Researcher: The target is a predicted nucleic acid-binding protein with a PIN domain, from Pseudomonadota.

Target sequence: MANKTGIDTNVLVRYLTQDDDVQAKIASNFLENLTLENQGFINNVVIVELIWVLSRHYQKPREYIAMILDEILCMPIFTFENKILLTEVLHIYKNSHADFSDILIRKINELNGCQQTVTFDKRAYKQAGMMALTSDFK

Starting nanobody, numbered sequentially: QVQLVEYGGGSVQAGGYLRLSCVASGSLLRLYDVGWYRQAPGKERELVASINIFDNTDYADSVKGRFTISRDNAKNTVYLQMNSLKPEDTAVYYCAAKRLFRKRYDYWGQGTQVTVSS

In silico complex, binder last:
Amino acid sequence: MANKTGIDTNVLVRYLTQDDDVQAKIASNFLENLTLENQGFINNVVIVELIWVLSRHYQKPREYIAMILDEILCMPIFTFENKILLTEVLHIYKNSHADFSDILIRKINELNGCQQTVTFDKRAYKQAGMMALTSDFK
Amino acid sequence: QVQLVEYGGGSVQAGGYLRLSCVASGSLLRLYDVGWYRQAPGKERELVASINIFDNTDYADSVKGRFTISRDNAKNTVYLQMNSLKPEDTAVYYCAAKRLFRKRYDYWGQGTQVTVSS
Repeated sequence: MANKTGIDTNVLVRYLTQDDDVQAKIASNFLENLTLENQGFINNVVIVELIWVLSRHYQKPREYIAMILDEILCMPIFTFENKILLTEVLHIYKNSHADFSDILIRKINELNGCQQTVTFDKRAYKQAGMMALTSDFK
Repeated sequence: QVQLVEYGGGSVQAGGYLRLSCVASGSLLRLYDVGWYRQAPGKERELVASINIFDNTDYADSVKGRFTISRDNAKNTVYLQMNSLKPEDTAVYYCAAKRLFRKRYDYWGQGTQVTVSS
């Protein structure tokens, strides 16, 4: 049975950016010594928060963020809540202009039996496959 | 798998300059931490400069202020600008790449000779 350690967003951010010498070294040692027997667990909240930090704080373009997510998803040292789901969401993200979190919300809702996900957010209903909530909704 | 080829080595007089290129194929270098290493005869291979995927750079004390590492992702290339060269900089220079979350530099070029005469 493999051991698992949950990974908070800031550990990934310190590793990727290396902008705090002390914490970056600690994060690097931790992440680079993960193994198949001692894996890191990354939940959906961390994935969404990581994307937000890289996009908003570090101004990384969409395609660059997608490549980082590919690397994280492909590493056998990491485990996830639902890797198949995240892989599908990433594929949609790469082939659209939708926000990753909007796609993920919709896909999680579909897995839980929802026929639709309603929203007031124009980007979400135009790009992420959600439905506009209007006074005409039945 | 990424393959790396170094270019730009040669002979120069002390005080001169050279620019090394590390051209990658088979994979995009923008997702790798890249380092320049050097090895003089009879000495251990040493890290000279590195650049991570967020373009943070680090330098050995012996080259700070003289060498500059940079990245051109459009050309899939990493450079080492070497200024104010000294005879002590004479070595074979290697480009090396480390994939994210990996412990070691697993991908190495064949090396290029730099010779600095006094």

Modeller: Every structure and every effect on binding here is computed, and nothing is measured.

Researcher: True or false: the Arg30Ser/Asn52His/Arg102Lys variant binds less tightly than the starting design.

Modeller: False; it is predicted to bind more tightly and becomes the running best. In CDR2, His52 keeps asparagine's hydrogen bond to the target's Leu16 backbone, adds one to the Tyr15 backbone, and rests against Leu16 and Gln18. In CDR1, Ser30 gives up the target's Met67 but gains a backbone hydrogen bond to Tyr64. Lys102 touches the target's Met75, as arginine does. The new hydrogen bonds plausibly help, though no substitution is isolated.

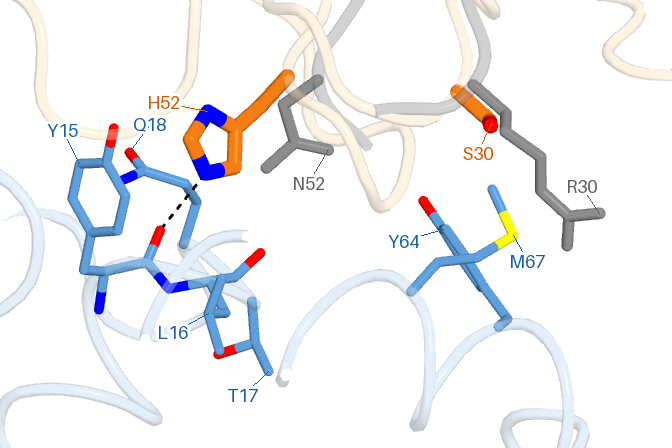
Asn52His and Arg30Ser near the target's Tyr15, Leu16, Gln18 and Tyr64, with old side chains gray, new ones orange and target residues blue. Only one of the repeated predictions is pictured each time, with dashes for its possible hydrogen bonds; the discussion ignores those that don't recur across predictions.

Researcher: Could Arg99Glu/Leu100Asn/Lys103Glu boost binding?

Modeller: No, it likely reduces binding sharply, and no reliable bound arrangement emerges. In the running best, these CDR3 residues supply a salt bridge to the target's Glu71, nonpolar contact with Tyr15 and Leu16, and a hydrogen bond to Asn33, respectively. Two new negative charges near the target's Glu71 and Glu32 could be repelled.

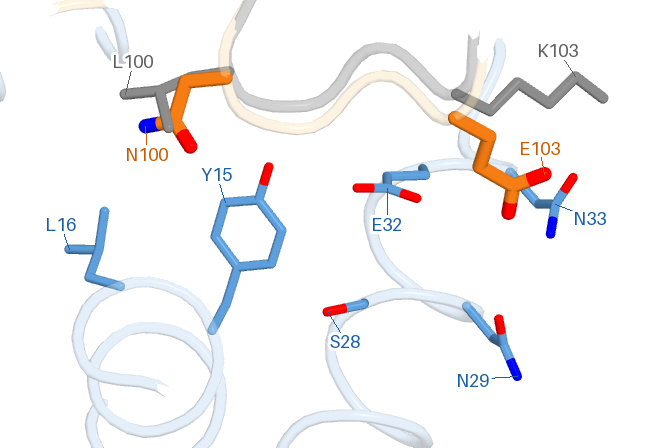
Leu100Asn and Lys103Glu, laid onto the earlier design's pose, near the target's Tyr15, Leu16, Glu32 and Asn33.

Researcher: Would Leu28Met/Ser30Thr/Phe54Leu hurt how this binder sticks?

Modeller: Yes, it's predicted to hurt. The binder's Phe54 lies among the target's Leu16, Thr17, Leu54, Lys60, Tyr64 and Ile68, and leucine no longer reaches Leu54 or Ile68. Thr30 keeps the bond to Tyr64 and adds contact with Met67, while Met28 loses a marginal touch there. An underfilled hollow around binder position 54 is a reasonable suspect.

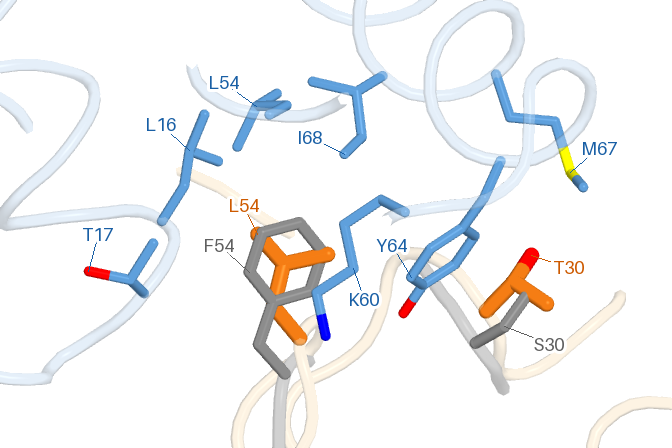
Phe54Leu and Ser30Thr near the target's Leu16, Leu54, Tyr64, Met67 and Ile68.

Researcher: Does Asn56Thr/Lys98Asn/Lys102Met lose or gain affinity relative to the running best?

Modeller: It loses a great deal of predicted affinity. Neutral Asn98 cannot replace lysine's salt bridge with the target's Glu32, which may be the main cost. Met102 only grazes the target's Glu32 and Met75, and Thr56 shifts a hydrogen bond from the target's Gln18 backbone to that of Thr17.

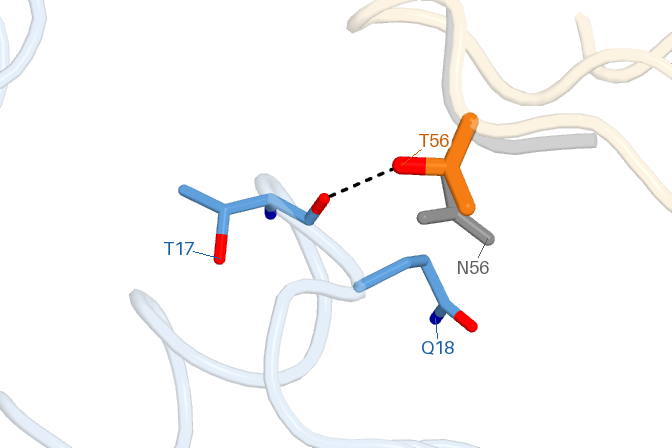
Asn56Thr beside the target's Thr17 and Gln18.

Researcher: True or false: Ser30Gly/Leu31Ser/Ile53Met binds less tightly than the running best.

Modeller: True, far less tightly in the prediction. Gly30 loses the hydrogen bond to the target's Tyr64, and Ser31 keeps contact with Met67 but not Glu71. Met53 gains contact with the target's Tyr64 and Ile68, but that apparently cannot offset a smaller, perhaps more flexible CDR1 surface.

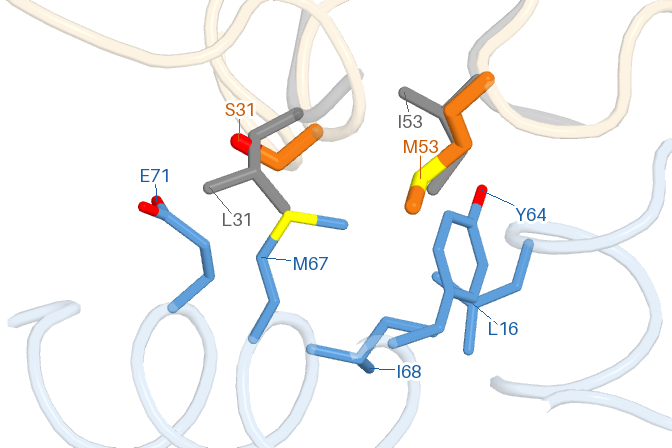
Leu31Ser and Ile53Met near the target's Tyr64, Met67, Ile68 and Glu71.

Researcher: Could His52Asn/Phe54Met/Asn56Thr strengthen binding?

Modeller: No, it likely weakens binding greatly. Asn52 retains only the hydrogen bond to the target's Leu16, Met54 trades Ile68 for Tyr58, and Thr56 again bonds to Thr17. The binder's Ser30 also loses its bond to the target's Tyr64. Removing both CDR2 rings may leave the loop less well seated.

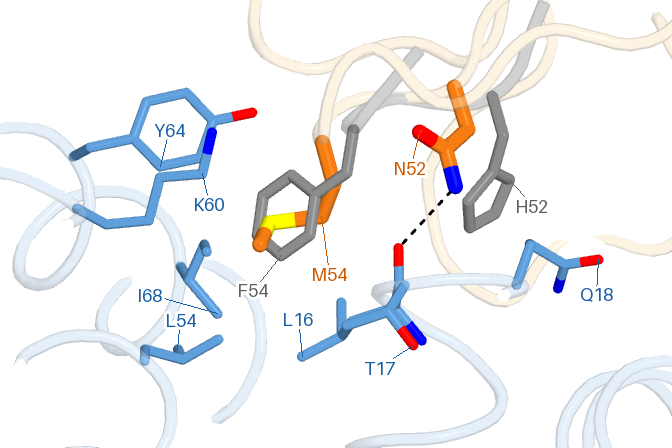
Phe54Met and His52Asn near the target's Leu16, Gln18, Leu54, Tyr64 and Ile68.

Researcher: Would Ser30Gly/Phe54Tyr/Phe101Tyr hurt binding?

Modeller: Yes, it's predicted to hurt badly, leaving no trustworthy placement on the target. In the running best, Phe101 sits among the target's Tyr15, Leu31, Ile72, Met75 and Phe78, and its backbone bonds to Tyr15. Tyrosine's hydroxyl could be hard to bury there or at binder position 54, though Gly30 may also contribute.

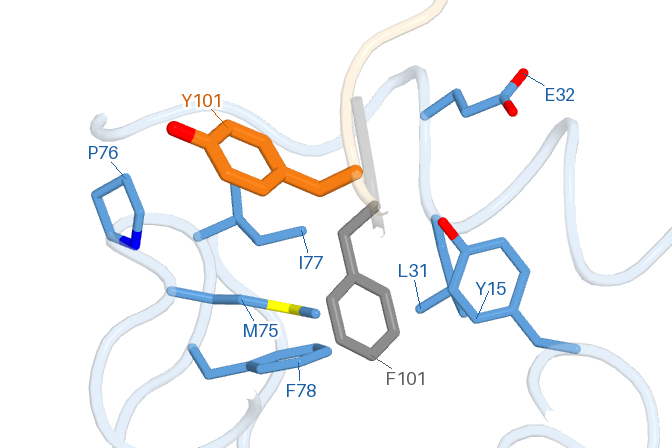
Phe101Tyr near the target's Tyr15, Leu31, Met75 and Phe78.

Researcher: Does Asp33Thr/Asn56Ser/Arg104Asp lose or gain affinity?

Modeller: It gains predicted affinity and becomes the running best. The contacts don't explain why. Binder positions 33 and 104 make no lasting contact before or after, and Ser56 stays against the target's Gln18 without asparagine's hydrogen bond. The binder's His52 also loses its bond to Leu16, and Lys102 leaves Met75.

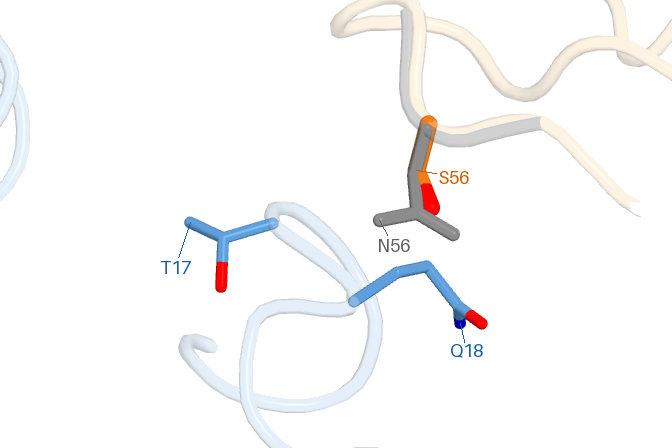
Asn56Ser beside the target's Thr17 and Gln18.

Researcher: True or false: Leu100Ile/Phe101Glu/Lys103Gly binds less tightly than the running best.

Modeller: True; predicted binding is much weaker, with no dependable pose. Glu101 would bring a charge into the nonpolar pocket that phenylalanine fills, which is probably costly. Gly103 has no side chain to bond with the target's Asn33, and Ile100 changes the shape presented to Tyr15 and Leu16.

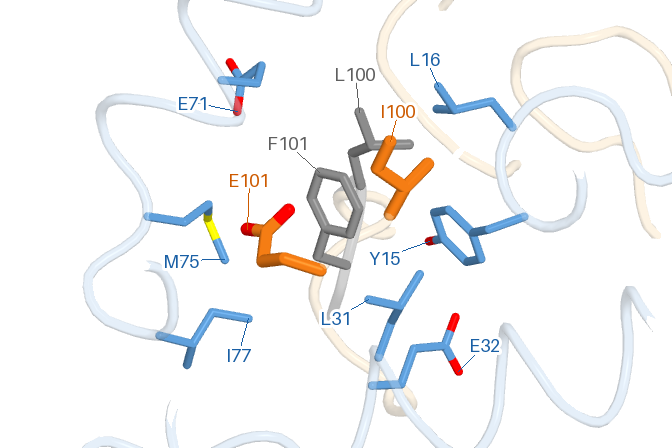
Phe101Glu and Leu100Ile, laid onto the earlier design's pose, near the target's Tyr15, Leu16, Leu31 and Met75.

Researcher: Could Leu28Glu/Leu100Trp/Lys103Arg boost binding?

Modeller: No, it likely reduces binding substantially. Trp100 extends leucine's contacts to the target's Glu71, Ile72 and Met75, while Glu28 makes no stable contact. Arg103 exchanges the hydrogen bond to the target's Asn33 for a salt bridge with Glu32. However, the binder's Lys98 loses its own bridge to Glu32, and His52 bonds to Leu16 instead of Tyr15. The added bulk may displace useful interactions.

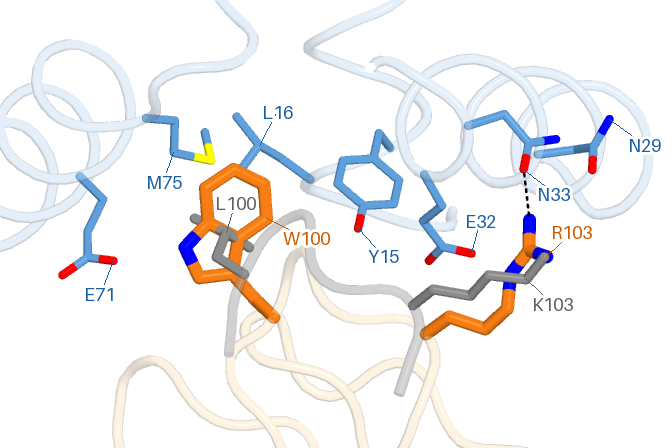
Leu100Trp and Lys103Arg near the target's Tyr15, Glu32, Asn33, Glu71 and Met75.

Researcher: Would His52Asn/Ser56Thr/Arg99Gly hurt how it sticks?

Modeller: Yes, it's expected to hurt. Gly99 gives up the salt bridge with the target's Glu71 and merely brushes Tyr15. Asn52 bonds to the target's Leu16 but loses histidine's hold on Tyr15, and Thr56 adds a bond to Thr17. The binder's Ser30 and Phe54 also stop nestling against the target's Tyr64, so the cost may be spread across several loops.

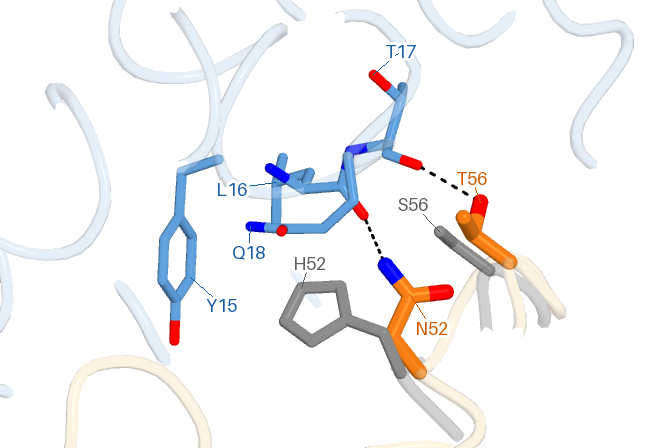
His52Asn and Ser56Thr near the target's Tyr15, Leu16, Thr17 and Gln18.

Researcher: Does Ser30Ala/Leu31Phe/Lys98Arg lose or gain affinity?

Modeller: It loses heavily in predicted affinity. Arg98 preserves the salt bridge with the target's Glu32, which points toward CDR1 as the cause. There, Ala30 loses the hydrogen bond to the target's Tyr64, and Phe31 touches Tyr64 and Met67 instead of Met67 and Glu71. That bond involves the binder's backbone, so these side chains may matter by positioning the loop.

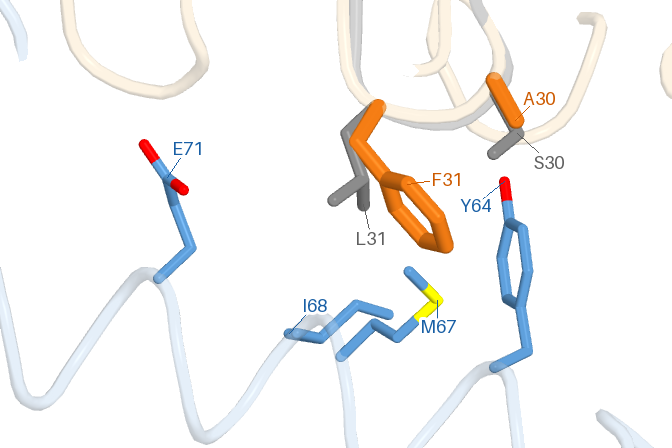
Leu31Phe and Ser30Ala near the target's Tyr64, Met67 and Glu71.

Researcher: True or false: Leu28Arg/Ser30Pro/Phe101Lys binds less tightly than the running best.

Modeller: True, it is predicted to bind far less tightly, and its placement is unresolved. Like glutamate, Lys101 would put a charge in a nonpolar pocket. Pro30 constrains the backbone where serine bonds to the target's Tyr64, and Arg28 replaces a leucine that hardly meets the target. Either of the first two could be disruptive.

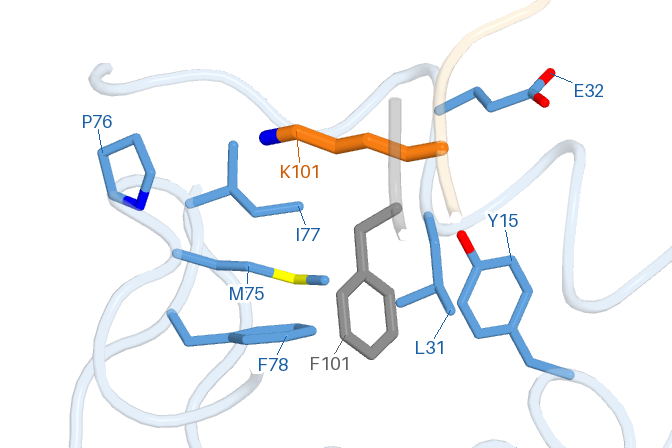
Phe101Lys near the target's Tyr15, Leu31, Met75 and Phe78.

Researcher: Could His52Asn/Ile53Leu/Phe54Met improve binding?

Modeller: No, it likely lowers binding by a wide margin. Leu53 keeps its backbone bond to the target's Tyr64 and adds contact with Leu16 and Tyr64. But Asn52 loses Tyr15 and Gln18, and Met54 loses Tyr64 and Ile68 while reaching Tyr58. Again, the two rings seem hard to replace.

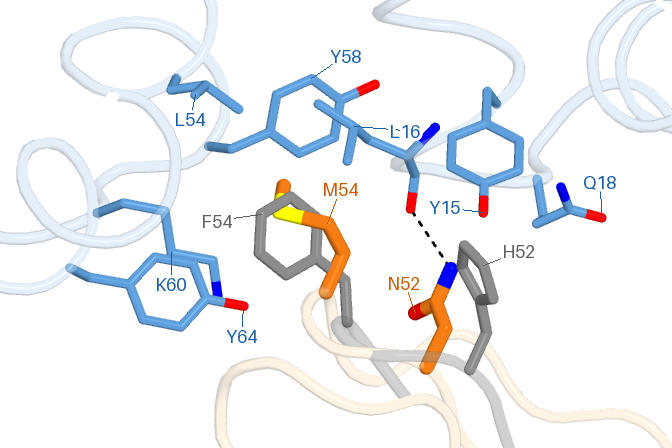
Phe54Met and His52Asn near the target's Tyr15, Leu16, Gln18, Tyr58 and Tyr64.

Researcher: Would Leu29Phe/Asp55Gly/Arg99Phe hurt binding?

Modeller: No, it should help, according to the prediction, and it becomes the running best. Phe99 gives up the salt bridge and instead lies against the target's Glu71 and Met75, so covering this patch may serve as well as pairing charges. The binder's His52 regains its bond to Leu16, while Leu100 loses contact with it. Binder positions 29 and 55 have no persistent contact before or after, but could contribute through loop shape.

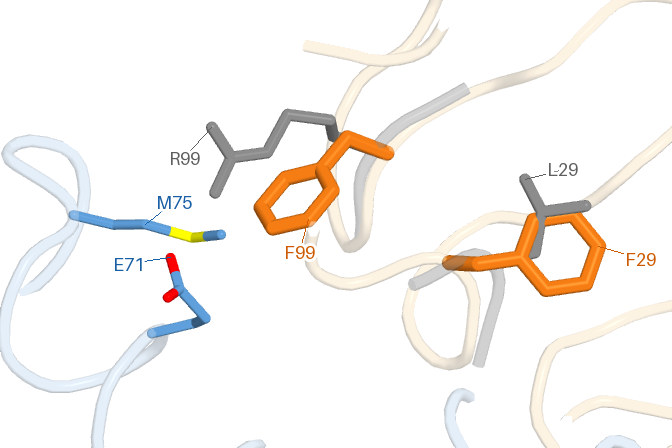
Arg99Phe and Leu29Phe, with the target's Glu71 and Met75.

Researcher: Does Thr33Asp/His52Asn/Phe99Arg lose or gain affinity?

Modeller: It loses much of its predicted affinity. All three restore starting residues. Arg99 recovers the salt bridge with the target's Glu71 but leaves Met75, Asn52 loses the bond to Tyr15, and Asp33 stays clear of the target. This fits a preference for His52 and Phe99 without separating their effects.

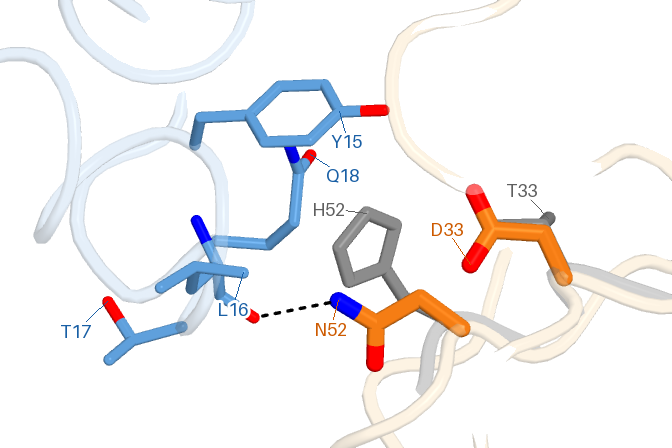
His52Asn and Thr33Asp, with the target's Tyr15, Leu16, Thr17 and Gln18.

Researcher: Which design is best overall?

Modeller: The one combining Arg30Ser/Asn52His/Arg102Lys, Asp33Thr/Asn56Ser/Arg104Asp and Leu29Phe/Asp55Gly/Arg99Phe. It is predicted to bind far better than the start, with a confidently modelled interface.

Final sequence: QVQLVEYGGGSVQAGGYLRLSCVASGSLFSLYTVGWYRQAPGKERELVASIHIFGSTDYADSVKGRFTISRDNAKNTVYLQMNSLKPEDTAVYYCAAKFLFKKDYDYWGQGTQVTVSS

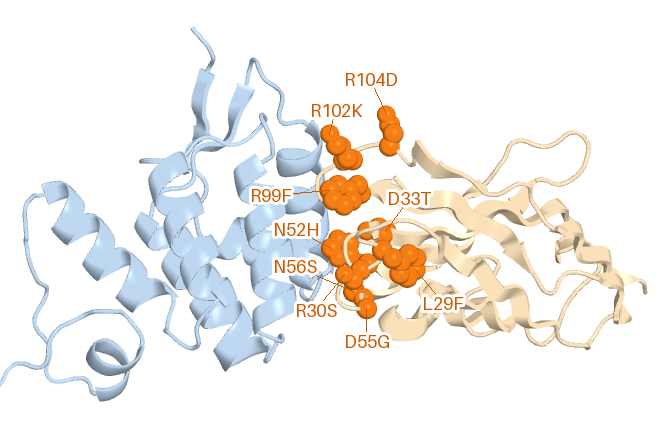
The whole final complex, with the target pale blue, the binder pale orange and side chains that differ from the start as orange spheres.

Researcher: What does this target want from a binder?

Modeller: The predictions favor two phenylalanine anchors: Phe54 among the target's Leu16, Leu54, Tyr64 and Ile68, and Phe101 among its Tyr15, Leu31, Ile72, Met75 and Phe78. They favor His52 bonding to the target's Tyr15 and Leu16 backbone, and a small polar Ser56 beside Gln18. The binder's Ser30 and Ile53 bond through their backbones to the target's Tyr64, with the binder's Leu31 covering Met67. In CDR3, they favor Phe99 over the target's Glu71 and Met75, Leu100 against Tyr15, and positively charged Lys98 and Lys103 near Glu32 and Asn33.

They disfavor smaller or more polar residues at either anchor, a return to Asn52, glycine, alanine or proline at 30, tryptophan at 100, and glutamate at 99 or 103. Since every variant changes several residues together, these preferences remain inferences.